# Designing a minibinder against a Streptomyces DUF5666 domain-containing protein

Target sequence: MSEYGNGFACTAGAEDFTATAHRHGKGGRRVTVKGTCACRTPGYRLQLDLASPPIVPVPEELHLELAEVAPTGTVAQVITPTDVEGEFEIGDEVERVVIRNRNITVLVKEG

Starting binder, 93 residues: DTVKVLLEYEISMEDGESSFYIKLIRRRRGNGPPRRYVILFFVAPLIAKVLEIIELKPGDSLEEVLRRMFRRARREMRERRLRIASIRRTVFQ

Structure prediction before any mutation:
Amino acid sequence: MSEYGNGFACTAGAEDFTATAHRHGKGGRRVTVKGTCACRTPGYRLQLDLASPPIVPVPEELHLELAEVAPTGTVAQVITPTDVEGEFEIGDEVERVVIRNRNITVLVKEG
Amino acid sequence: DTVKVLLEYEISMEDGESSFYIKLIRRRRGNGPPRRYVILFFVAPLIAKVLEIIELKPGDSLEEVLRRMFRRARREMRERRLRIASIRRTVFQ
């Protein structure tokens, strides 16, 4: 689980994320990654992006980054559960998702 | 597992958003023997996928496998209507 600090306003742990793969149409495998993180305040927006650089030599892994977009203006100082979701086209070899900047690994389940 | 990249081609598309990578890697699973693979990757917005993996066994021609990977990449480019902007080759220590 990522703690507050180290540039993060929202905590995130492996238990907070799921990764589910499914096929839509011919030849397309996609993974939906969902999570809920505890942010320091309301108003944060979370985003899952392909990591940079996105390609790793371990073909079984999809590497992502969890980005935080801070609220603008004055917000309450209340710990706020905040959802995030991303969807990515992947190959058949992908078995796990790695959220690189949070050191989280999530197994891919077939939906 | 340990993985070392030995050789890489980065094939960048004119759209500025898509690339193919052909990598020669050496991979060792646990205490097993190292094996070499040539892997073709495609990357675009919201896409990161392996298109093909070929194990390079002793006696196999790397040049022939690379030609096959380039042909596979060009087929994918035609299907997606992508054009090559540049190719970069890197040899690693």

The site combines a largely hydrophobic target loop, Pro54 to Glu60, with a target strand carrying Phe88 and Glu89. The binder's sheet rests against the loop, while its fourth strand pairs with that target strand. Below, target residues are always marked "target"; all others belong to the binder.

Every structure and outcome here is a computed prediction, with no experimental measurement behind it.

## Mutant 1

Problem: In the sheet, Lys23 grazes target Ile55, Phe41 packs against it, and Ala48 pairs backbones with target Glu89. Is predicted binding tighter or looser after K23F+F41L+A48K?

Solution: Much looser. Phe23 meets target Ile55 and Lys48 hydrogen-bonds to the backbone of target Pro59 and Glu61, but Leu41 loses contact. That loss, or crowding at 48, may outweigh the gains.

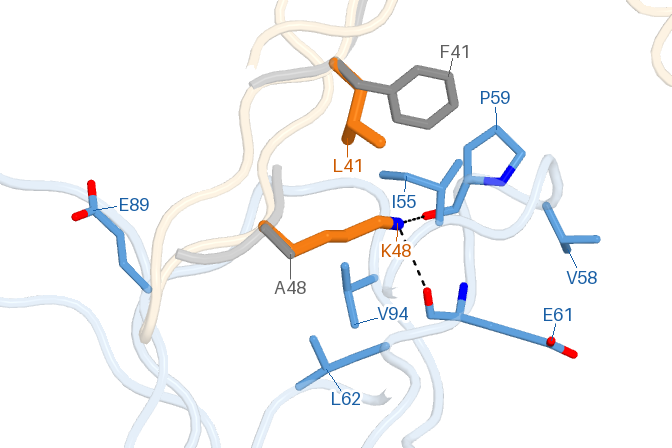
A48K and F41L near target Ile55, Pro59 and Glu89, with old side chains gray, new ones orange and target residues blue. Throughout, dashed lines are the polar contacts of just the one model drawn; a bond that most other predictions lack is treated as absent in the text.

## Mutant 2

Problem: Phe41 touches target Ile55, while loop residue Leu46 touches target Phe88 and Glu89. Would F41Y+L46R be expected to raise or lower binding?

Solution: Raise it, most likely, and this becomes the current lead. Tyr41 hydrogen-bonds to the backbone of target Val56. Arg46 keeps leucine's contacts, adding a salt bridge to target Asp49 and a hydrogen bond to the backbone of target Leu48. Either change could help by satisfying polar groups beside a hydrophobic patch.

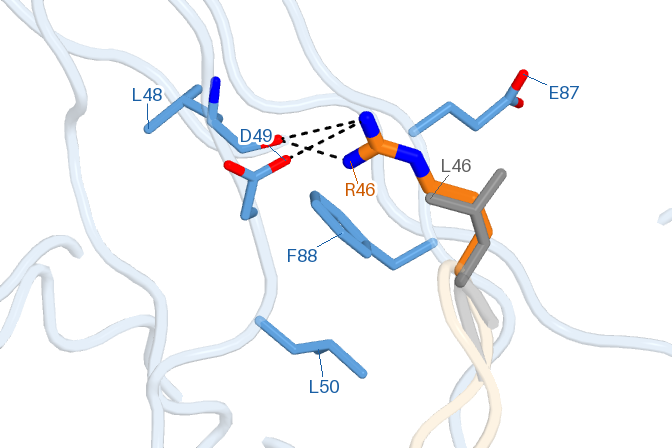
L46R beside target Leu48, Asp49 and Phe88.

## Mutant 3

Problem: Tyr41 bonds to target Val56; on strand four, Ile47 touches target Glu89 and Ala48 target Leu50. Is Y41F+I47N+A48R predicted to outperform the current lead?

Solution: No, it underperforms. Asn47 hydrogen-bonds to target Glu89, and Arg48 reaches the target loop and target Glu93. These gains may not repay losing tyrosine's hydrogen bond and accommodating a bulky arginine.

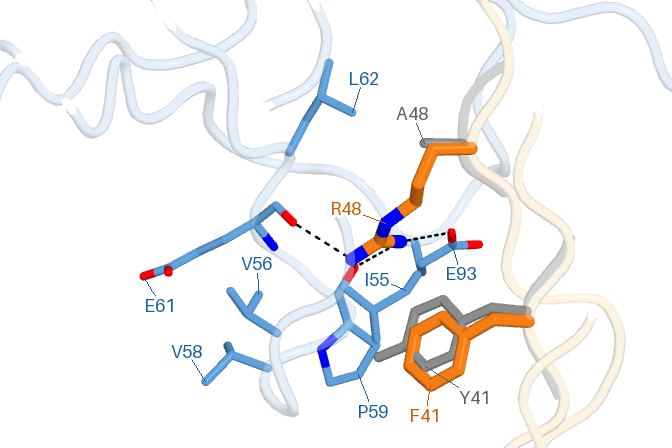
A48R and Y41F near target Ile55, Val56, Pro59 and Glu93.

## Mutant 4

Problem: Strand residue Ile25 skims target Pro57; loop residues Arg29 and Arg46 pair with target Glu60 and Asp49, respectively. What is the predicted effect of I25A+R29Y+R46H on binding?

Solution: Negative. Ala25 contacts target Pro57 and His46 still meets target Phe88, but both salt bridges vanish, a plausible cost on this acidic surface.

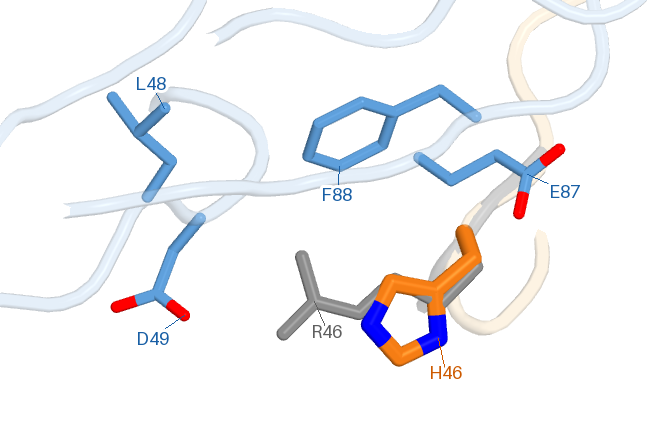
R46H beside target Asp49 and Phe88.

## Mutant 5

Problem: Lys23 rests on target Ile55; strand residue Lys4 and helix residue Glu79 lack stable contacts. Is modelled binding tighter or looser after K4N+K23Q+E79R?

Solution: Tighter, and all three changes carry forward. Gln23 only brushes target Ile55, Val56 and Pro57, and the other two remain unengaged, so the contacts leave the gain unexplained.

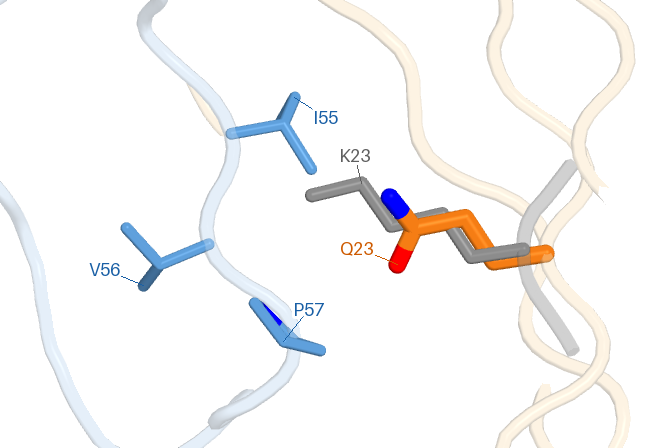
K23Q beside target Ile55, Val56 and Pro57.

## Mutant 6

Problem: Arg46 bridges to target Asp49, and Ile47 lies against target Glu89. Should we expect R46E+I47L to raise or lower binding?

Solution: Lower it sharply, most likely. The binder can no longer be placed reliably. Repulsion between Glu46 and target Asp49 is a reasonable suspect, though Leu47 may contribute.

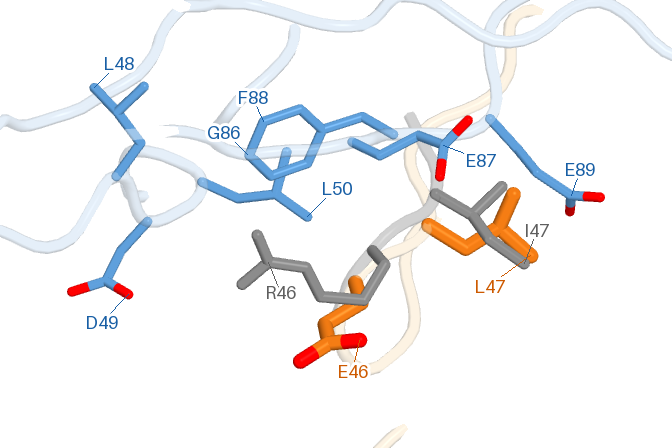
R46E and I47L with target Asp49, Phe88 and Glu89.

## Mutant 7

Problem: Strand residues Arg27 and Lys49 form salt bridges with target Glu60 and Glu89, respectively, and Ile47 also touches the latter. Is R27A+I47N+K49E predicted to bind better than the current lead?

Solution: No, far worse, and its position on the target becomes uncertain. Removing two positive charges and adding a negative one probably spoils the match with the target's glutamates.

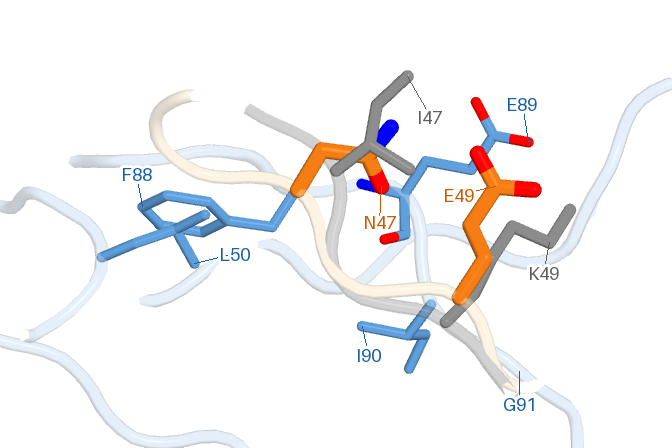
K49E and I47N, overlaid on the current lead's pose, near target Glu89 and Ile90.

## Mutant 8

Problem: Neither Ser19, in strand two, nor Pro34, in a loop, holds a target contact. What is the expected effect of S19A+P34V on binding?

Solution: Roughly neutral, so the current lead stays. Neither replacement engages the target, which presumably explains it.

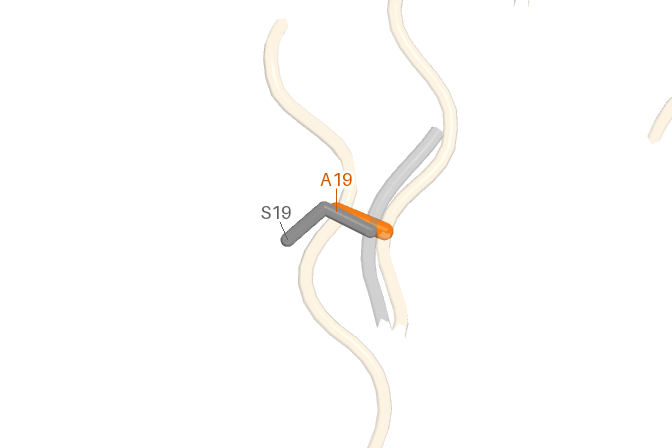
S19A, with no target residue near enough to draw.

## Mutant 9

Problem: Strand residues Thr2 and Arg35 have no lasting target partners. Is predicted binding tighter or looser after T2I+R35K?

Solution: Neither, really, and the changes are dropped. Ile2 and Lys35 likewise stay out of the interface.

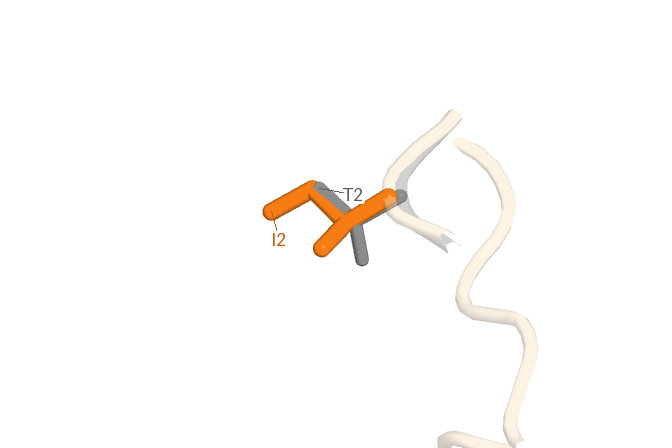
T2I, with no target residue in drawing range.

## Mutant 10

Problem: Tyr21, in strand two, contacts target Ile55; Ala48 contacts target Leu50; Lys49 bridges to target Glu89. Would Y21L+A48M+K49M be expected to raise or lower binding?

Solution: Lower it considerably. Leu21 keeps its partner, but Met48 trades target Leu50 for target Ile55 and Leu62, and Met49 packs without a salt bridge. The missing charge and extra bulk are possible causes.

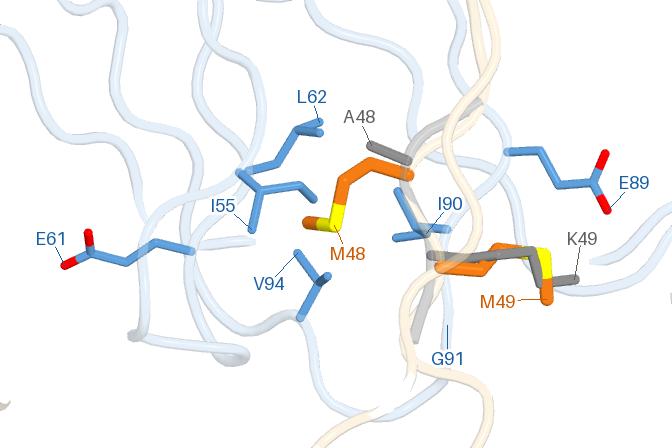
A48M and K49M near target Ile55, Leu62 and Glu89.

## Mutant 11

Problem: Tyr41 engages target Ile55 and Val56; Ile53, in strand four, touches target Pro59 and Glu93; Ser12 has no steady partner. Does S12D+Y41S+I53N outperform the current lead in predicted binding?

Solution: No, it falls short. Ser41 and Asn53 only graze the loop, Asp12 stays unengaged, and helix residue Arg80 loses its bridge to target Glu89. The polar replacements probably sacrifice hydrophobic packing.

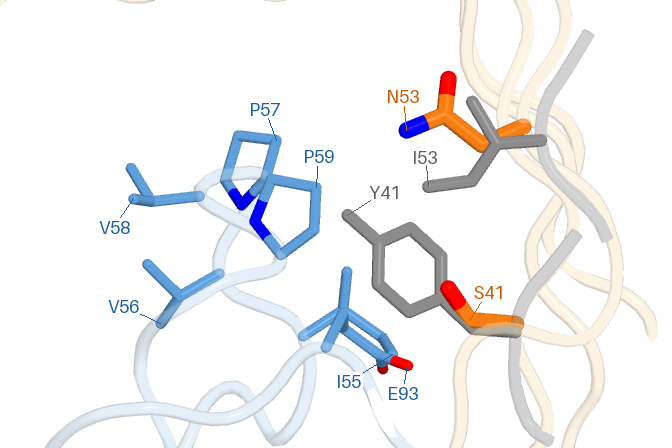
Y41S and I53N near target Ile55, Pro59 and Glu93.

## Mutant 12

Problem: On strand three, Tyr41 holds target Ile55 and Val56, and Ala44 brushes target Leu50. What is the computed effect of Y41R+A44Y on binding?

Solution: Negative. Arg41 keeps tyrosine's contacts and also bonds to the backbone of target Pro57, while Tyr44 gains nothing. However, Val50, Ile53 and Arg80 lose contacts, suggesting that the larger residues disturb the fit.

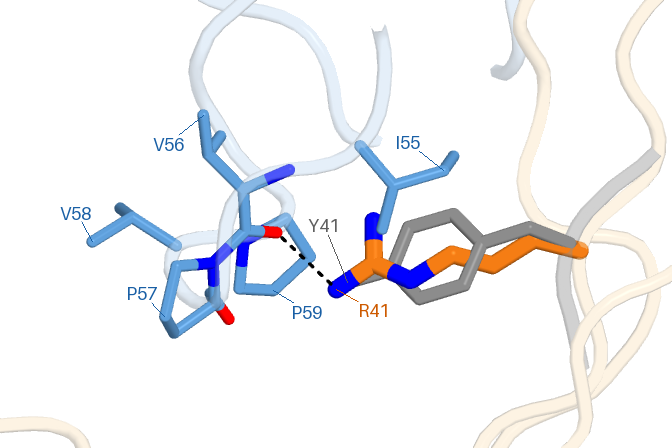
Y41R beside target Ile55, Val56 and Pro57.

## Mutant 13

Problem: Val3, in strand one, touches target Pro57; strand residue Glu52 and loop residue Ile84 lack stable contacts. Is modelled binding tighter or looser after V3A+E52K+I84L?

Solution: Tighter, making this the current lead. Ala3 still meets target Pro57, now joined by Ile25. Val50 gains a backbone hydrogen bond to target Glu93, although it and Ile53 lose some packing. Subtle repositioning or added positive charge may help, but no change is tested alone.

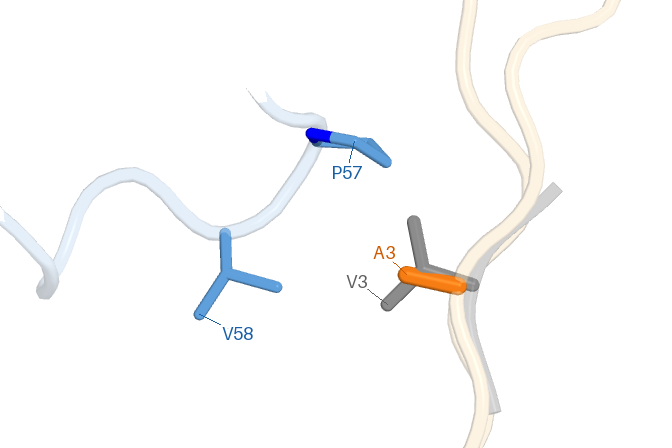
V3A beside target Pro57 and Val58.

## Mutant 14

Problem: Ile25 touches target Pro57, Tyr41 bonds to target Val56, and Ile47 touches target Glu89. Should we expect I25Y+Y41F+I47M to raise or lower binding?

Solution: Lower it greatly, most likely. Tyr25 and Met47 keep their partners, but Phe41 lacks the hydrogen bond, and Tyr21 and Val43 leave target Ile55. The target loop appears to sit less well against the sheet.

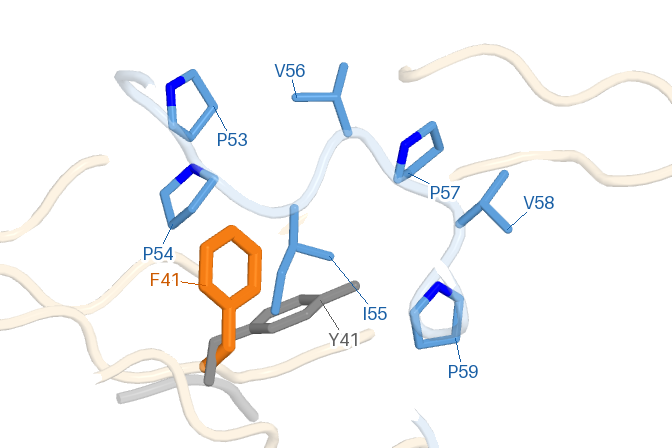
Y41F along target Pro53 to Pro59.

## Mutant 15

Problem: Loop residue Pro45 skims target Leu50 and Phe88, while Ile47 and Lys49 contact target Glu89. Is P45Y+I47R+K49N predicted to outperform the current lead?

Solution: No, it trails by a wide margin. Arg47 gains a salt bridge to target Glu89, but positions 49 and 80 lose theirs. Asn49 bonds to the backbone of target Ile90, and Tyr45 disengages. The lost bridges or a less rigid binder loop may be responsible.

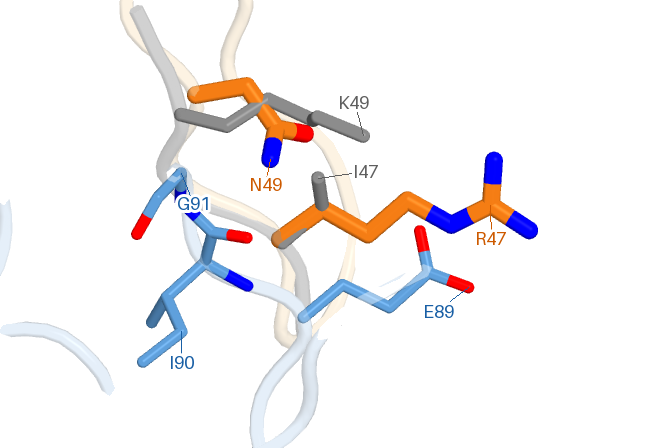
K49N and I47R beside target Glu89, Ile90 and Gly91.

## Mutant 16

Problem: Gln23 brushes the target loop, Ala44 grazes target Leu50, and Ala48 packs against that leucine. What is the predicted effect of Q23E+A44G+A48E on binding?

Solution: Strongly negative. Glu48 shifts to target Leu62, and Lys49 stops packing against target Glu89. The acidic target probably repels the added glutamates, and glycine may weaken the strand.

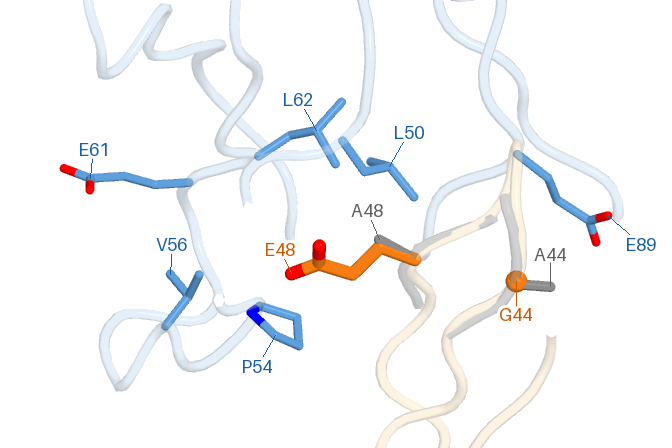
A48E and A44G near target Leu50, Leu62 and Glu89.

## What the target wants

Mutant 13 is the best design, predicted to bind far better than the start. It carries V3A+K4N+K23Q+F41Y+L46R+E52K+E79R+I84L.

Final sequence: DTANVLLEYEISMEDGESSFYIQLIRRRRGNGPPRRYVILYFVAPRIAKVLKIIELKPGDSLEEVLRRMFRRARREMRRRRLRLASIRRTVFQ

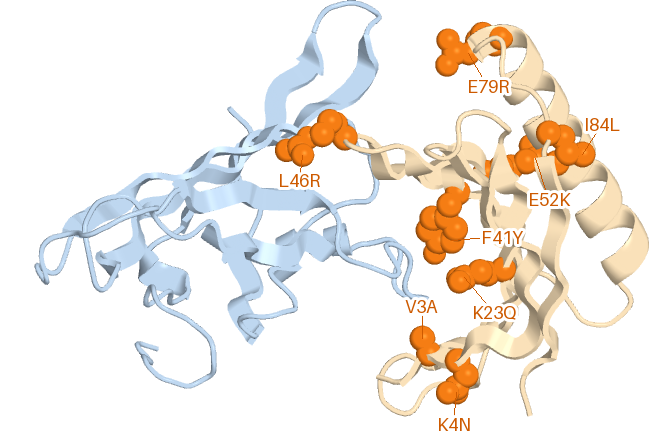
The final complex, with the target pale blue, the binder pale orange and side chains that differ from the start as orange spheres.

The predictions favor a hydrophobic face against the target loop, supplied by Ala3, Val5, Tyr21, Ile25, Ile39, Val43 and Ile53. At 41 they favor tyrosine, which combines ring packing with a hydrogen bond to the target backbone. Along the paired strand, they favor keeping Ile47 and the small Ala48.

They also favor positive side chains facing the target's acids: Arg46 at target Asp49, Arg27 and Arg29 at target Glu60, and Lys49 and Arg80 at target Glu89.

Because the changes come in groups, individual preferences remain inferences. Still, the predictions argue against removing those charges, placing acids at 46, 48 or 49, replacing Tyr41, or enlarging Ala48, even when a larger residue adds contacts.